# Designing an antibody Fv against a eukaryotic peptidylprolyl isomerase

Target (residues cited without a prefix): MGVTRTVVREGAGRTPNAGEVVKAHYTGRLKDSGHEFDSSRDRGKPLTFVIGIGSVIKGWDEGISEMKLGEASTLHVTSDYGYGREGAGPIPPNADLEFDVELVAIGNDAIPGNSSVSTCEAFGIQLCAVQ

Starting Fv (heavy chain H: and light chain L:, each numbered sequentially): VH: QVQLVQSGAEVKKPGSSVKVSCKASGYSLTANNLHWVRQAPGQGLEWIGYIDAFDDKTEYNQKFKDKATITADESTNTAYMELSSLRSEDTAVYYCARNQFGILYWGQGTLVTVSS VL: DIQMTQSPSTLSASVGDRVTITCSASSSVPFVHWYQQKPGKAPKLLIYTTDDLESGVPARFSGSGSGTEFTLTISSLQPDDFATYYCHQGFIYPFTFGQGTKVEVK

Predicted complex (target, then binder):
């Protein structure tokens, strides 16, 4: 099955091409328990990476490649598209994962900012939700 | 907990071949591309290539395309690099490395010495 | 291919000195990573994505830069910091490294 995507907030414009630099906010959790194991929002800035070159797990390379700029979606990742039979750190073996992902930039294209509003709104609702 | 453990040092004669192993523990080899990098004595780091253990896709630095062959065995969670037609210039420490977000996390290295 | 060039190649310094190492890319990269390597050891990540410290790395290490110019700074050199430092672009294949900067005792 690999990865499936549930759109939470539609983006507009293009999807990223393999080899492009993207910025994304994410919160990862174990599907079975709901336990959060990692979030870029806790660090206060989106993760920057190159998509489609095997720098991230298969679920991200394939799932995020289908997202439009500004889209927020939940990626449902089977363990073989995640961290497999060994797991990794807080992720147990054979864990199916869910990632809430917001695609905030593709190359030089970014979701618009608003200088009269907090920078959280310019970079997405999830930055403003950081307590 | 995440660990890459490489096979031990090798002394080889010119013209022979060597196969270096890299066993992953604490994560599945299929989760991230597994890279190989060499360091000749007193020199810097040179990227050799990677394998995607999920589908066995490889990519090589053009310099090493005819020298190195990278493989993986998912069932043992182990990657391999074979170097063929060894010459003295192939004397180096060879590292495997896990790629996470473009960042390399390194094994301990394997010294391959090629001498007559 | 993106060439990564470090300056200086060798740097002589004393404990307590501020040390600055630069890394120039032949074309724009979105970020670089910095590794520390001691003799006989594998490279160890210090800084990822230009300016983020890896867990357990002392706060005296910092990184900055963008485009084609990047800098690693050690604010007050400690005895443990005498090592070789490499910048790395993990953006486009082939991955490339700077030639290294050896920081040695003055």
């Amino acid at each position: 099955m690999g990865v499936t995507r549930t759109v939470v907030r539609e983006g507009a414009g293009r999807t990223p091409n393999a080899g492009e630099v993207v910025k994304a906010h994410y919160t990862g959790r174990l599907k079975d328990s709901g336990h959060e194991f990692d979030s870029s929002r806790d660090r206060g800035k989106p993760l920057t990476f190159v998509i489609g070159i095997g720098s991230v797990i298969k679920g991200w390379d394939e799932g995020i490649s289908e997202m439009k700029l500004g889209e927020a979606s939940t990626l449902h990742v089977t363990s073989d598209y995640g961290y497999g039979r060994e797991g990794a750190g807080p992720i147990p073996p054979n864990a199916d994962l869910e990632f809430d992902v917001e695609l905030v930039a593709i190359g030089n294209d970014a979701i618009p900012g608003n200088s009269s509003v907090s920078t959280c709104e310019a970079f997405g609702i999830q930055l403003c939700a950081v307590q | 907990q995440v660990q890459l453990v490489q096979s031990g040092a090798e002394v080889k004669k010119p013209g022979s071949s060597v196969k270096v192993s890299c066993k992953a523990s604490g994560y599945s080899l299929t989760a991230n591309n597994l890279h190989w990098v060499r360091q000749a004595p007193g020199q810097g780091l040179e990227w050799i290539g990677y394998i995607d253990a999920f589908d066995d896709k490889t990519e090589y630095n053009q310099k090493f395309k005819d020298k190195a062959t990278i493989t993986a065995d998912e069932s043992t969670n182990t990657a391999y690099m074979e170097l063929s037609s060894l010459r003295s210039e192939d004397t180096a420490v060879y590292y495997c490395a896990r790629n996470q977000f473009g960042i390399l996390y390194w094994g301990q290295g394997t010294l391959v010495t090629v001498s007559s | 291919d993106i060439q990564m060039t470090q300056s200086p190649s060798t740097l002589s310094a004393s404990v307590g000195d501020r040390v600055t190492i630069t890394c120039s890319a032949s074309s724009s990269v979105p970020f670089v990573h910095w590794y520390q390597q001691k003799p006989g050891k594998a490279p160890k990540l210090l800084i990822y994505t230009t300016d983020d410290l890896e867990s357990g790395v002392p706060a005296r290490f910092s990184g900055s830069g963008s485009g084609t110019e990047f800098t690693l700074t050690i604010s007050s050199l400690q005895p443990d910091d005498f090592a070789t430092y490499y910048c790395h672009q993990g953006f486009i294949y082939p991955f490339t490294f700077g030639q290294g900067t050896k920081v040695e005792v003055k």

Nothing here was measured in the lab: all structures and outcomes are computed predictions.

## Trial 1: L:D52E

As long as L:D52E is included, the binder is predicted to underperform the baseline, our starting Fv. This CDR-L2 residue forms a salt bridge with Lys45 as either Asp or the longer Glu. Elsewhere, H:Ser28 stops packing against Glu86, but the local contacts offer no explanation for the loss.

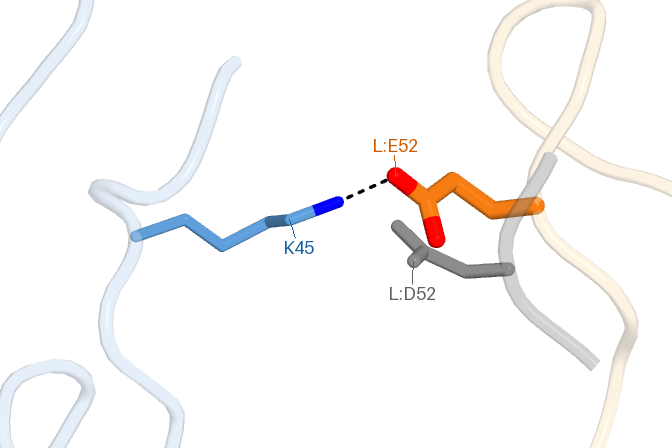
L:D52E beside Lys45, with the old side chain gray, the new one orange and target residues blue. Dashes in these pictures mark polar contacts in a single prediction; the text follows the consensus of the predictions, so the two can differ.

## Trial 2: L:F31I

The predicted binding call for L:F31I is a gain. In CDR-L1, Phe lay against Thr48, whereas Ile meets Val21, and L:Phe95 picks up Ile53. The smaller, branched side chain may fit these strands better, even though hydrogen bonds from H:Ser28 to Arg85 and H:Asn99 to Ser55 disappear. This becomes the baseline.

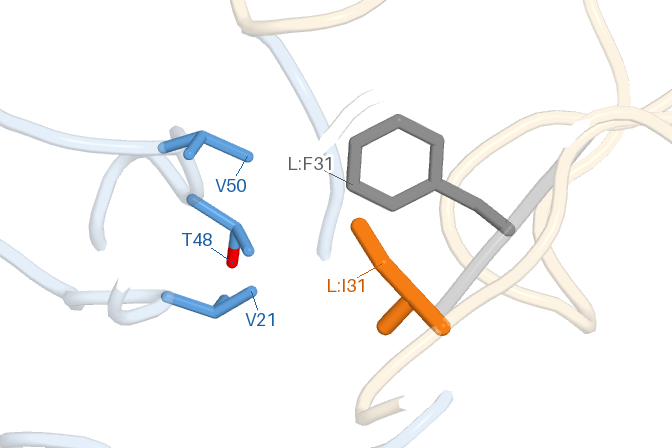
L:F31I with Val21, Thr48 and Val50.

## Trial 3: L:D52Y

Predicted affinity class for L:D52Y: severely compromised. L:Asp52 has no stable target contact in the current baseline, yet Tyr leaves the complex without a reliable pose. Losing negative charge near Lys45 or adding a bulky ring could be responsible.

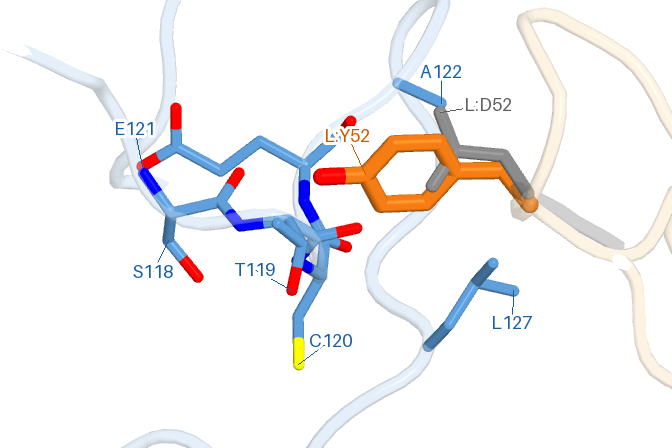
L:D52Y laid onto the earlier pose, with Ser118 through Ala122 and Leu127.

## Trial 4: H:I103Y + L:D52E

With H:I103Y + L:D52E, the binder is expected to outbind the baseline. Glu restores the Lys45 salt bridge, while CDR-H3 position 103 makes no lasting target contact as Ile or Tyr. H:Phe101 gains a backbone hydrogen bond with Val50 and H:Ser28 packs against Tyr83, although H:Ser75 releases Arg85. Since L:D52E alone lost ground in the starting Fv, its value may depend on context, and neither change can take sole credit. Both carry forward.

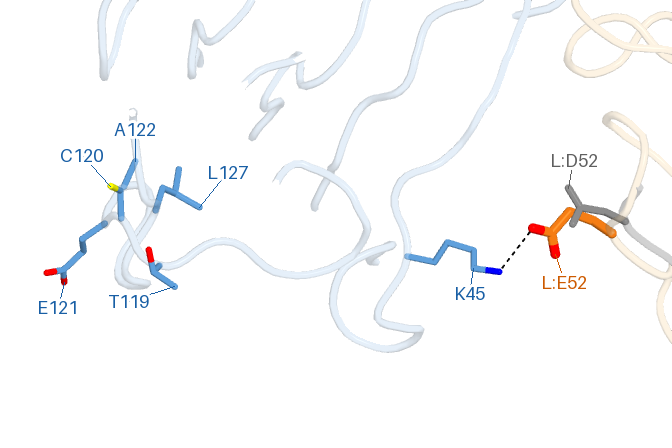
L:D52E with Lys45, Thr119 through Ala122 and Leu127.

## Trial 5: L:I31F

The modelled binding call for L:I31F is a large loss. The restored Phe touches both Val21 and Val50, but CDR-L3 suffers: L:Phe91 moves from Val50 to Gly19, and L:Tyr93 and L:Phe95 lose their packing on Ile53. Together with trial 2, this suggests the ring interferes with how the neighboring loop sits.

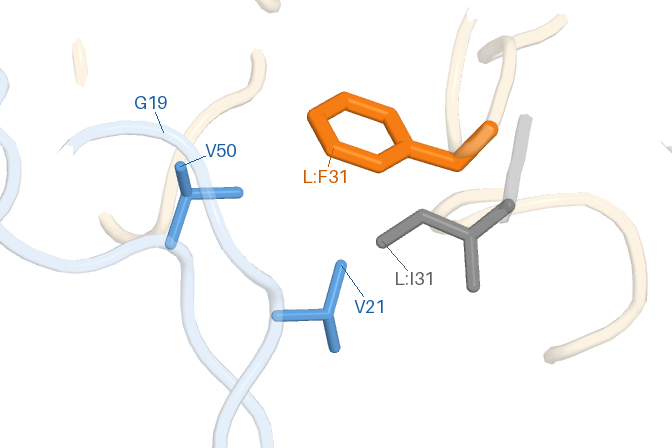
L:I31F with Gly19, Val21 and Val50.

## Trial 6: H:N99L + L:V32L

Computed affinity class for H:N99L + L:V32L: improved. In CDR-H3, Leu keeps Asn's contact with Ser55 and adds Ile53, a natural hydrophobic partner. L:32 in CDR-L1 has no stable target contact before or after. H:Ser28 trades packing on Tyr83 for hydrogen bonds to the backbone of Tyr83, Arg85 and Glu86. The extra nonpolar contact is a plausible cause, but the changes are not separated. Both join the baseline.

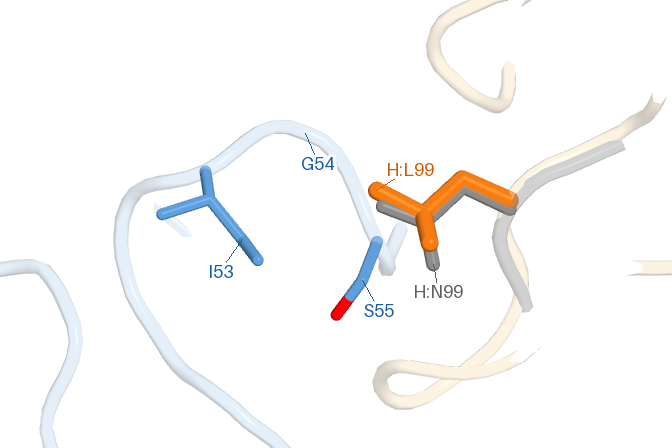
H:N99L with Ile53, Gly54 and Ser55.

## Trial 7: H:A31I

Carrying H:A31I, the binder is predicted to fall behind the baseline. Ile retains Ala's contact with Tyr83 and reaches Ile57. However, its CDR-H1 neighbor H:Ser28 loses hydrogen bonds to Tyr83 and Arg85, and framework H:Asn77 leaves Glu86. The added bulk probably disturbs the loop's close approach.

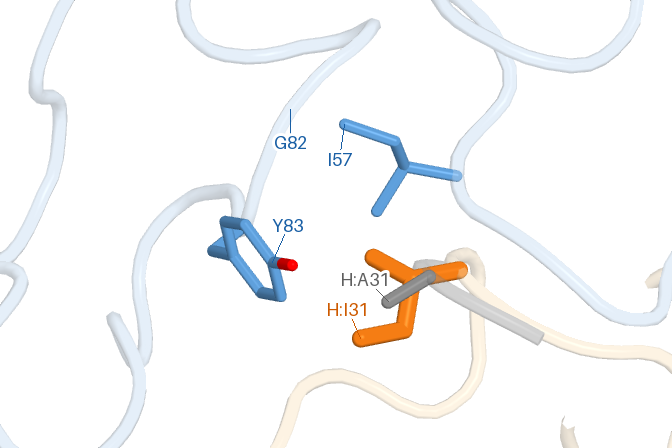
H:A31I with Ile57, Gly82 and Tyr83.

## Trial 8: H:N32V

The predicted binding call for H:N32V is essentially no change. This CDR-H1 residue exchanges a hydrogen bond to the Ser55 backbone for packing against Ser55 and Val56, while H:Ala31 loses Tyr83. The trade appears even, and the baseline keeps Asn.

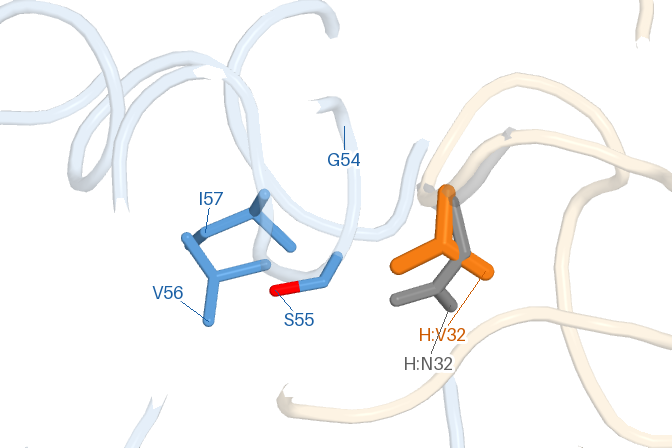
H:N32V with Gly54, Ser55, Val56 and Ile57.

## Trial 9: H:G102E + L:Y93I

Expected affinity class for H:G102E + L:Y93I: sharply compromised. H:Gly102 in CDR-H3 only grazes Val50 and Ser55; Glu presses against Phe49 and Val50 and hydrogen-bonds to the latter's backbone. In CDR-L3, Ile loses both Tyr's packing and its hydrogen bond to Ile53. H:Leu99 also loses Ile53, H:Phe101 its Val50 bond, and L:Ile31 its Val21 contact. Either a charge on this greasy patch or the missing Tyr could be to blame.

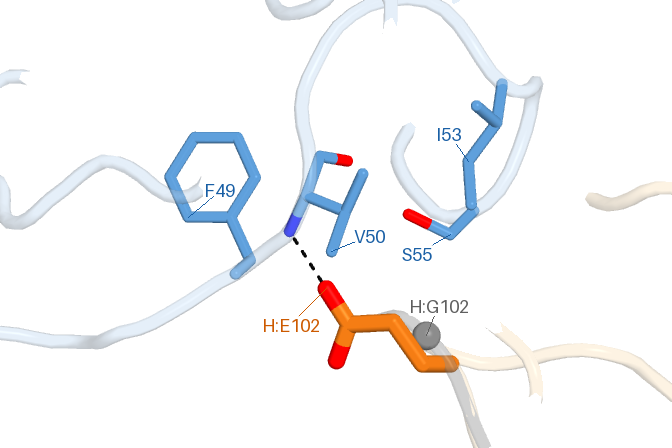
H:G102E with Phe49, Val50, Ile53 and Ser55.

## Trial 10: H:Y27G + L:T49L

With H:Y27G + L:T49L, the binder should track the baseline closely in predicted affinity. H:Tyr27 in CDR-H1 merely brushes Glu86 through Ala88, and Gly remains similarly peripheral. In CDR-L2, Leu contacts Thr48 just as Thr did. H:Ser28 loses its Arg85 bond at little apparent cost. Neither change is kept.

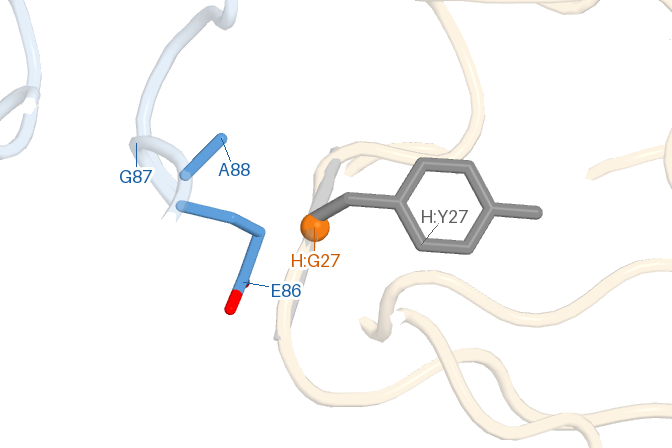
H:Y27G with Glu86, Gly87 and Ala88.

## Trial 11: H:L99S + H:G102Q

The computed binding call for H:L99S + H:G102Q is a heavy loss, and no dependable pose emerges. Ser removes the hydrophobic bulk that met Ile53 and Ser55, while Gln adds bulk where Gly skimmed Val50 and Ser55. Either could unseat CDR-H3.

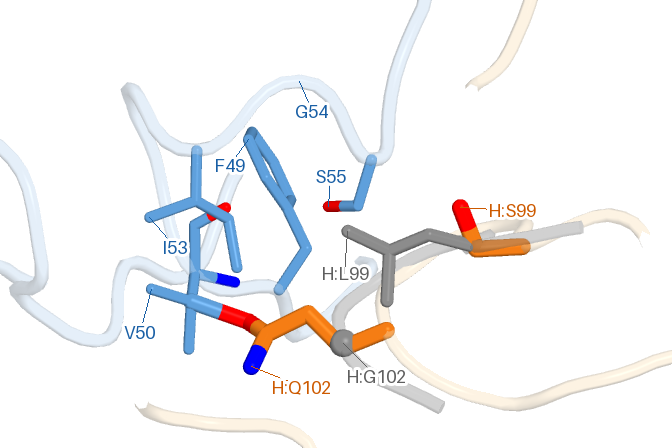
H:L99S + H:G102Q with Phe49, Val50, Ile53, Gly54 and Ser55.

## Trial 12: H:G102L

Predicted affinity class for H:G102L: compromised. Leu finds Thr48 and Phe49, but the pose shifts. H:Ala31 gains a backbone bond with Ile57, while H:Ser28 exchanges its hydrogen bonds to Tyr83, Arg85 and Glu86 for packing on Tyr83. Even a nonpolar side chain seems hard to accommodate in place of this Gly.

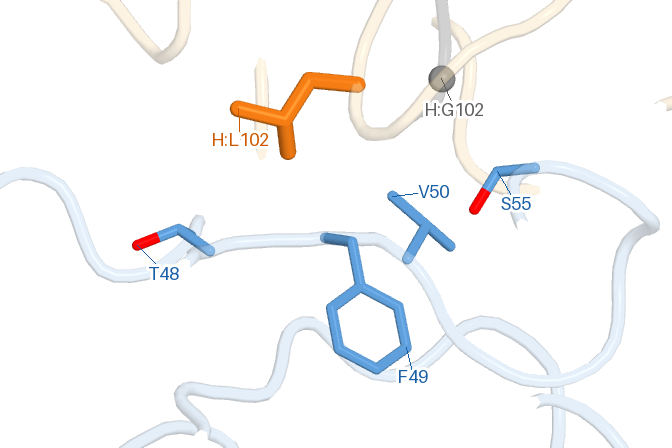
H:G102L with Thr48, Phe49, Val50 and Ser55.

## Trial 13: H:G102R

As long as H:G102R is present, the binder is predicted to trail the baseline by a wide margin. Arg reaches Asp38 for a salt bridge, but H:Asn33 and H:Phe101 lose backbone bonds with Gly54 and Val50, and H:Leu99 leaves Ile53. Every replacement tried here accompanies a loss, suggesting that Gly's small size or backbone freedom is what matters.

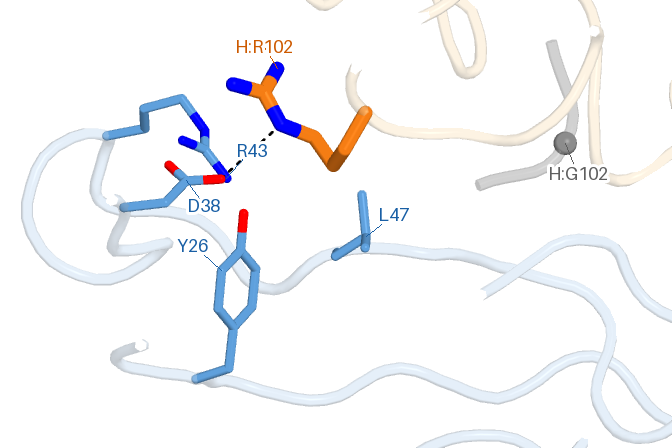
H:G102R with Tyr26, Asp38, Arg43 and Leu47, the old binder laid onto the new pose.

## Trial 14: L:G90R

The predicted binding call for L:G90R is a steep loss. This CDR-L3 Gly lies just within reach of Val50 and Ile53, and with Arg no credible pose is found. A long, charged side chain is probably a poor fit beside these nonpolar residues.

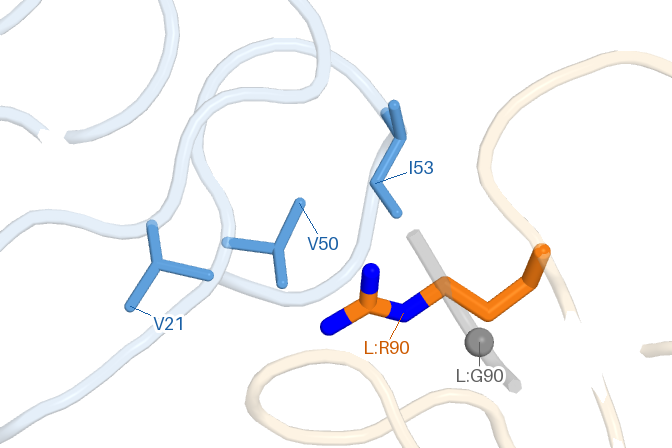
L:G90R with Val21, Val50 and Ile53.

## Trial 15: L:G90S

Modelled affinity class for L:G90S: compromised. Like Gly, Ser makes only glancing contact with Val50 and Ile53, yet L:Phe91 loses Val50 and L:Tyr93 lets go of Ile53. That even a small side chain does this suggests Gly permits the loop shape that positions those aromatics.

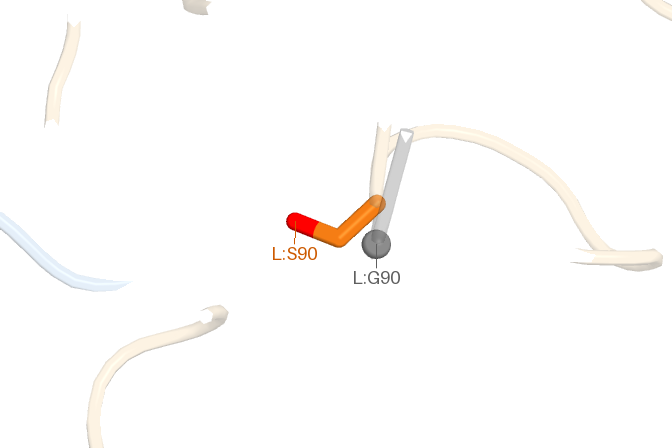
L:G90S, with no target residue close enough to draw.

## Trial 16: H:L99R + L:F91M

With H:L99R + L:F91M, the binder is expected to perform far below the baseline, and its pose is uncertain. Arg introduces charge where Leu met Ile53 and Ser55, and flexible Met replaces the CDR-L3 ring on Val50. Both plausibly weaken the hydrophobic contact, but their shares are unknown.

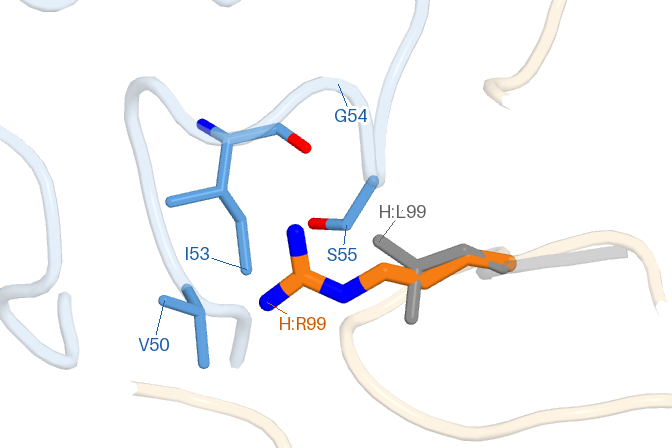
H:L99R laid onto the earlier pose, with Val50, Ile53, Gly54 and Ser55.

## Trial 17: L:I31K + L:F91W

The computed binding call for L:I31K + L:F91W is a major loss. Lys still touches Val21 but brings charge to a nonpolar contact, and the larger Trp sits against Gly19 instead of Val50. H:Gly102 gains a backbone bond to Ser55, while H:Ser28 loses its bonds to Tyr83, Arg85 and Glu86. Either change might tilt the Fv.

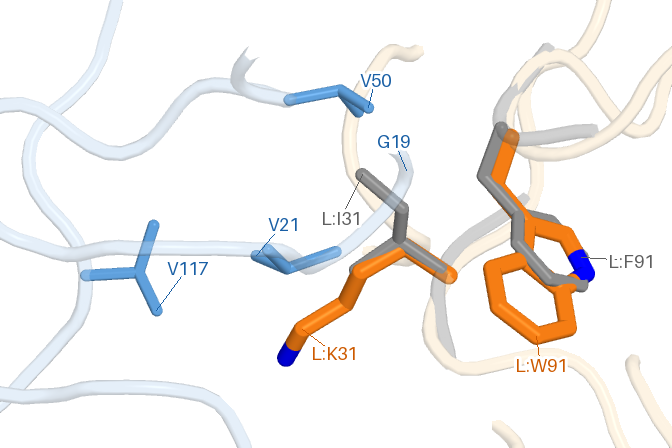
L:I31K + L:F91W with Gly19, Val21, Val50 and Val117, the old binder laid onto the new pose.

## What this target wants

The best design is the baseline from trial 6, carrying H:N99L + H:I103Y + L:F31I + L:V32L + L:D52E. Its interface is confidently modelled, and it is predicted to bind far better than the starting Fv.

Final sequence: VH: QVQLVQSGAEVKKPGSSVKVSCKASGYSLTANNLHWVRQAPGQGLEWIGYIDAFDDKTEYNQKFKDKATITADESTNTAYMELSSLRSEDTAVYYCARLQFGYLYWGQGTLVTVSS VL: DIQMTQSPSTLSASVGDRVTITCSASSSVPILHWYQQKPGKAPKLLIYTTDELESGVPARFSGSGSGTEFTLTISSLQPDDFATYYCHQGFIYPFTFGQGTKVEVK

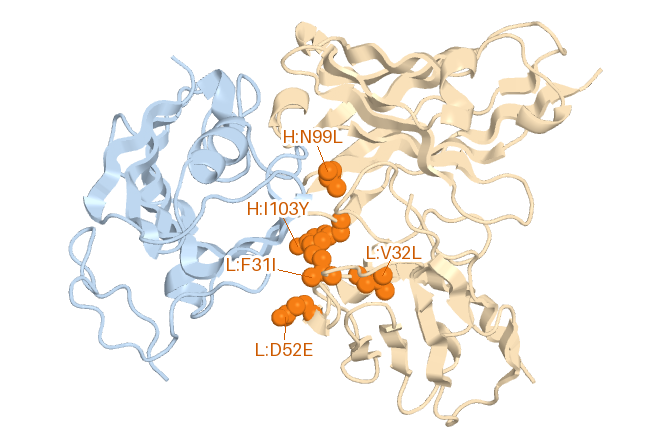
The final complex, with the target pale blue, the binder pale orange and side chains that differ from the start as orange spheres.

The predictions favor well-fitted hydrophobic side chains over the target's strands and the Ile53–Val56 loop. L:Ile31 suits Val21, L:Phe91 covers Val50, and H:Leu99, L:Tyr93 and L:Phe95 gather around Ile53. H:Phe101 rests on Leu47, Phe49 and Val56 while bonding through its backbone to Val50 and Ser55.

Around that center, the favored design offers acids to lysines, L:Glu52 to Lys45 and H:Asp52 to Lys58, with H:Phe54 against Lys58, Asp80 and Tyr81. H:Ser28 and H:Asn33 supply hydrogen bonds to the target's backbone, though neither they nor the CDR-H2 residues were varied.

The predictions also favor keeping Gly at H:102 and L:90 and a small Ala at H:31, while H:32 tolerates Asn or Val. They argue against Phe at L:31, Tyr at L:52 and charge in the hydrophobic center. Above all, a new contact is a poor bargain when it displaces those its neighbors already make.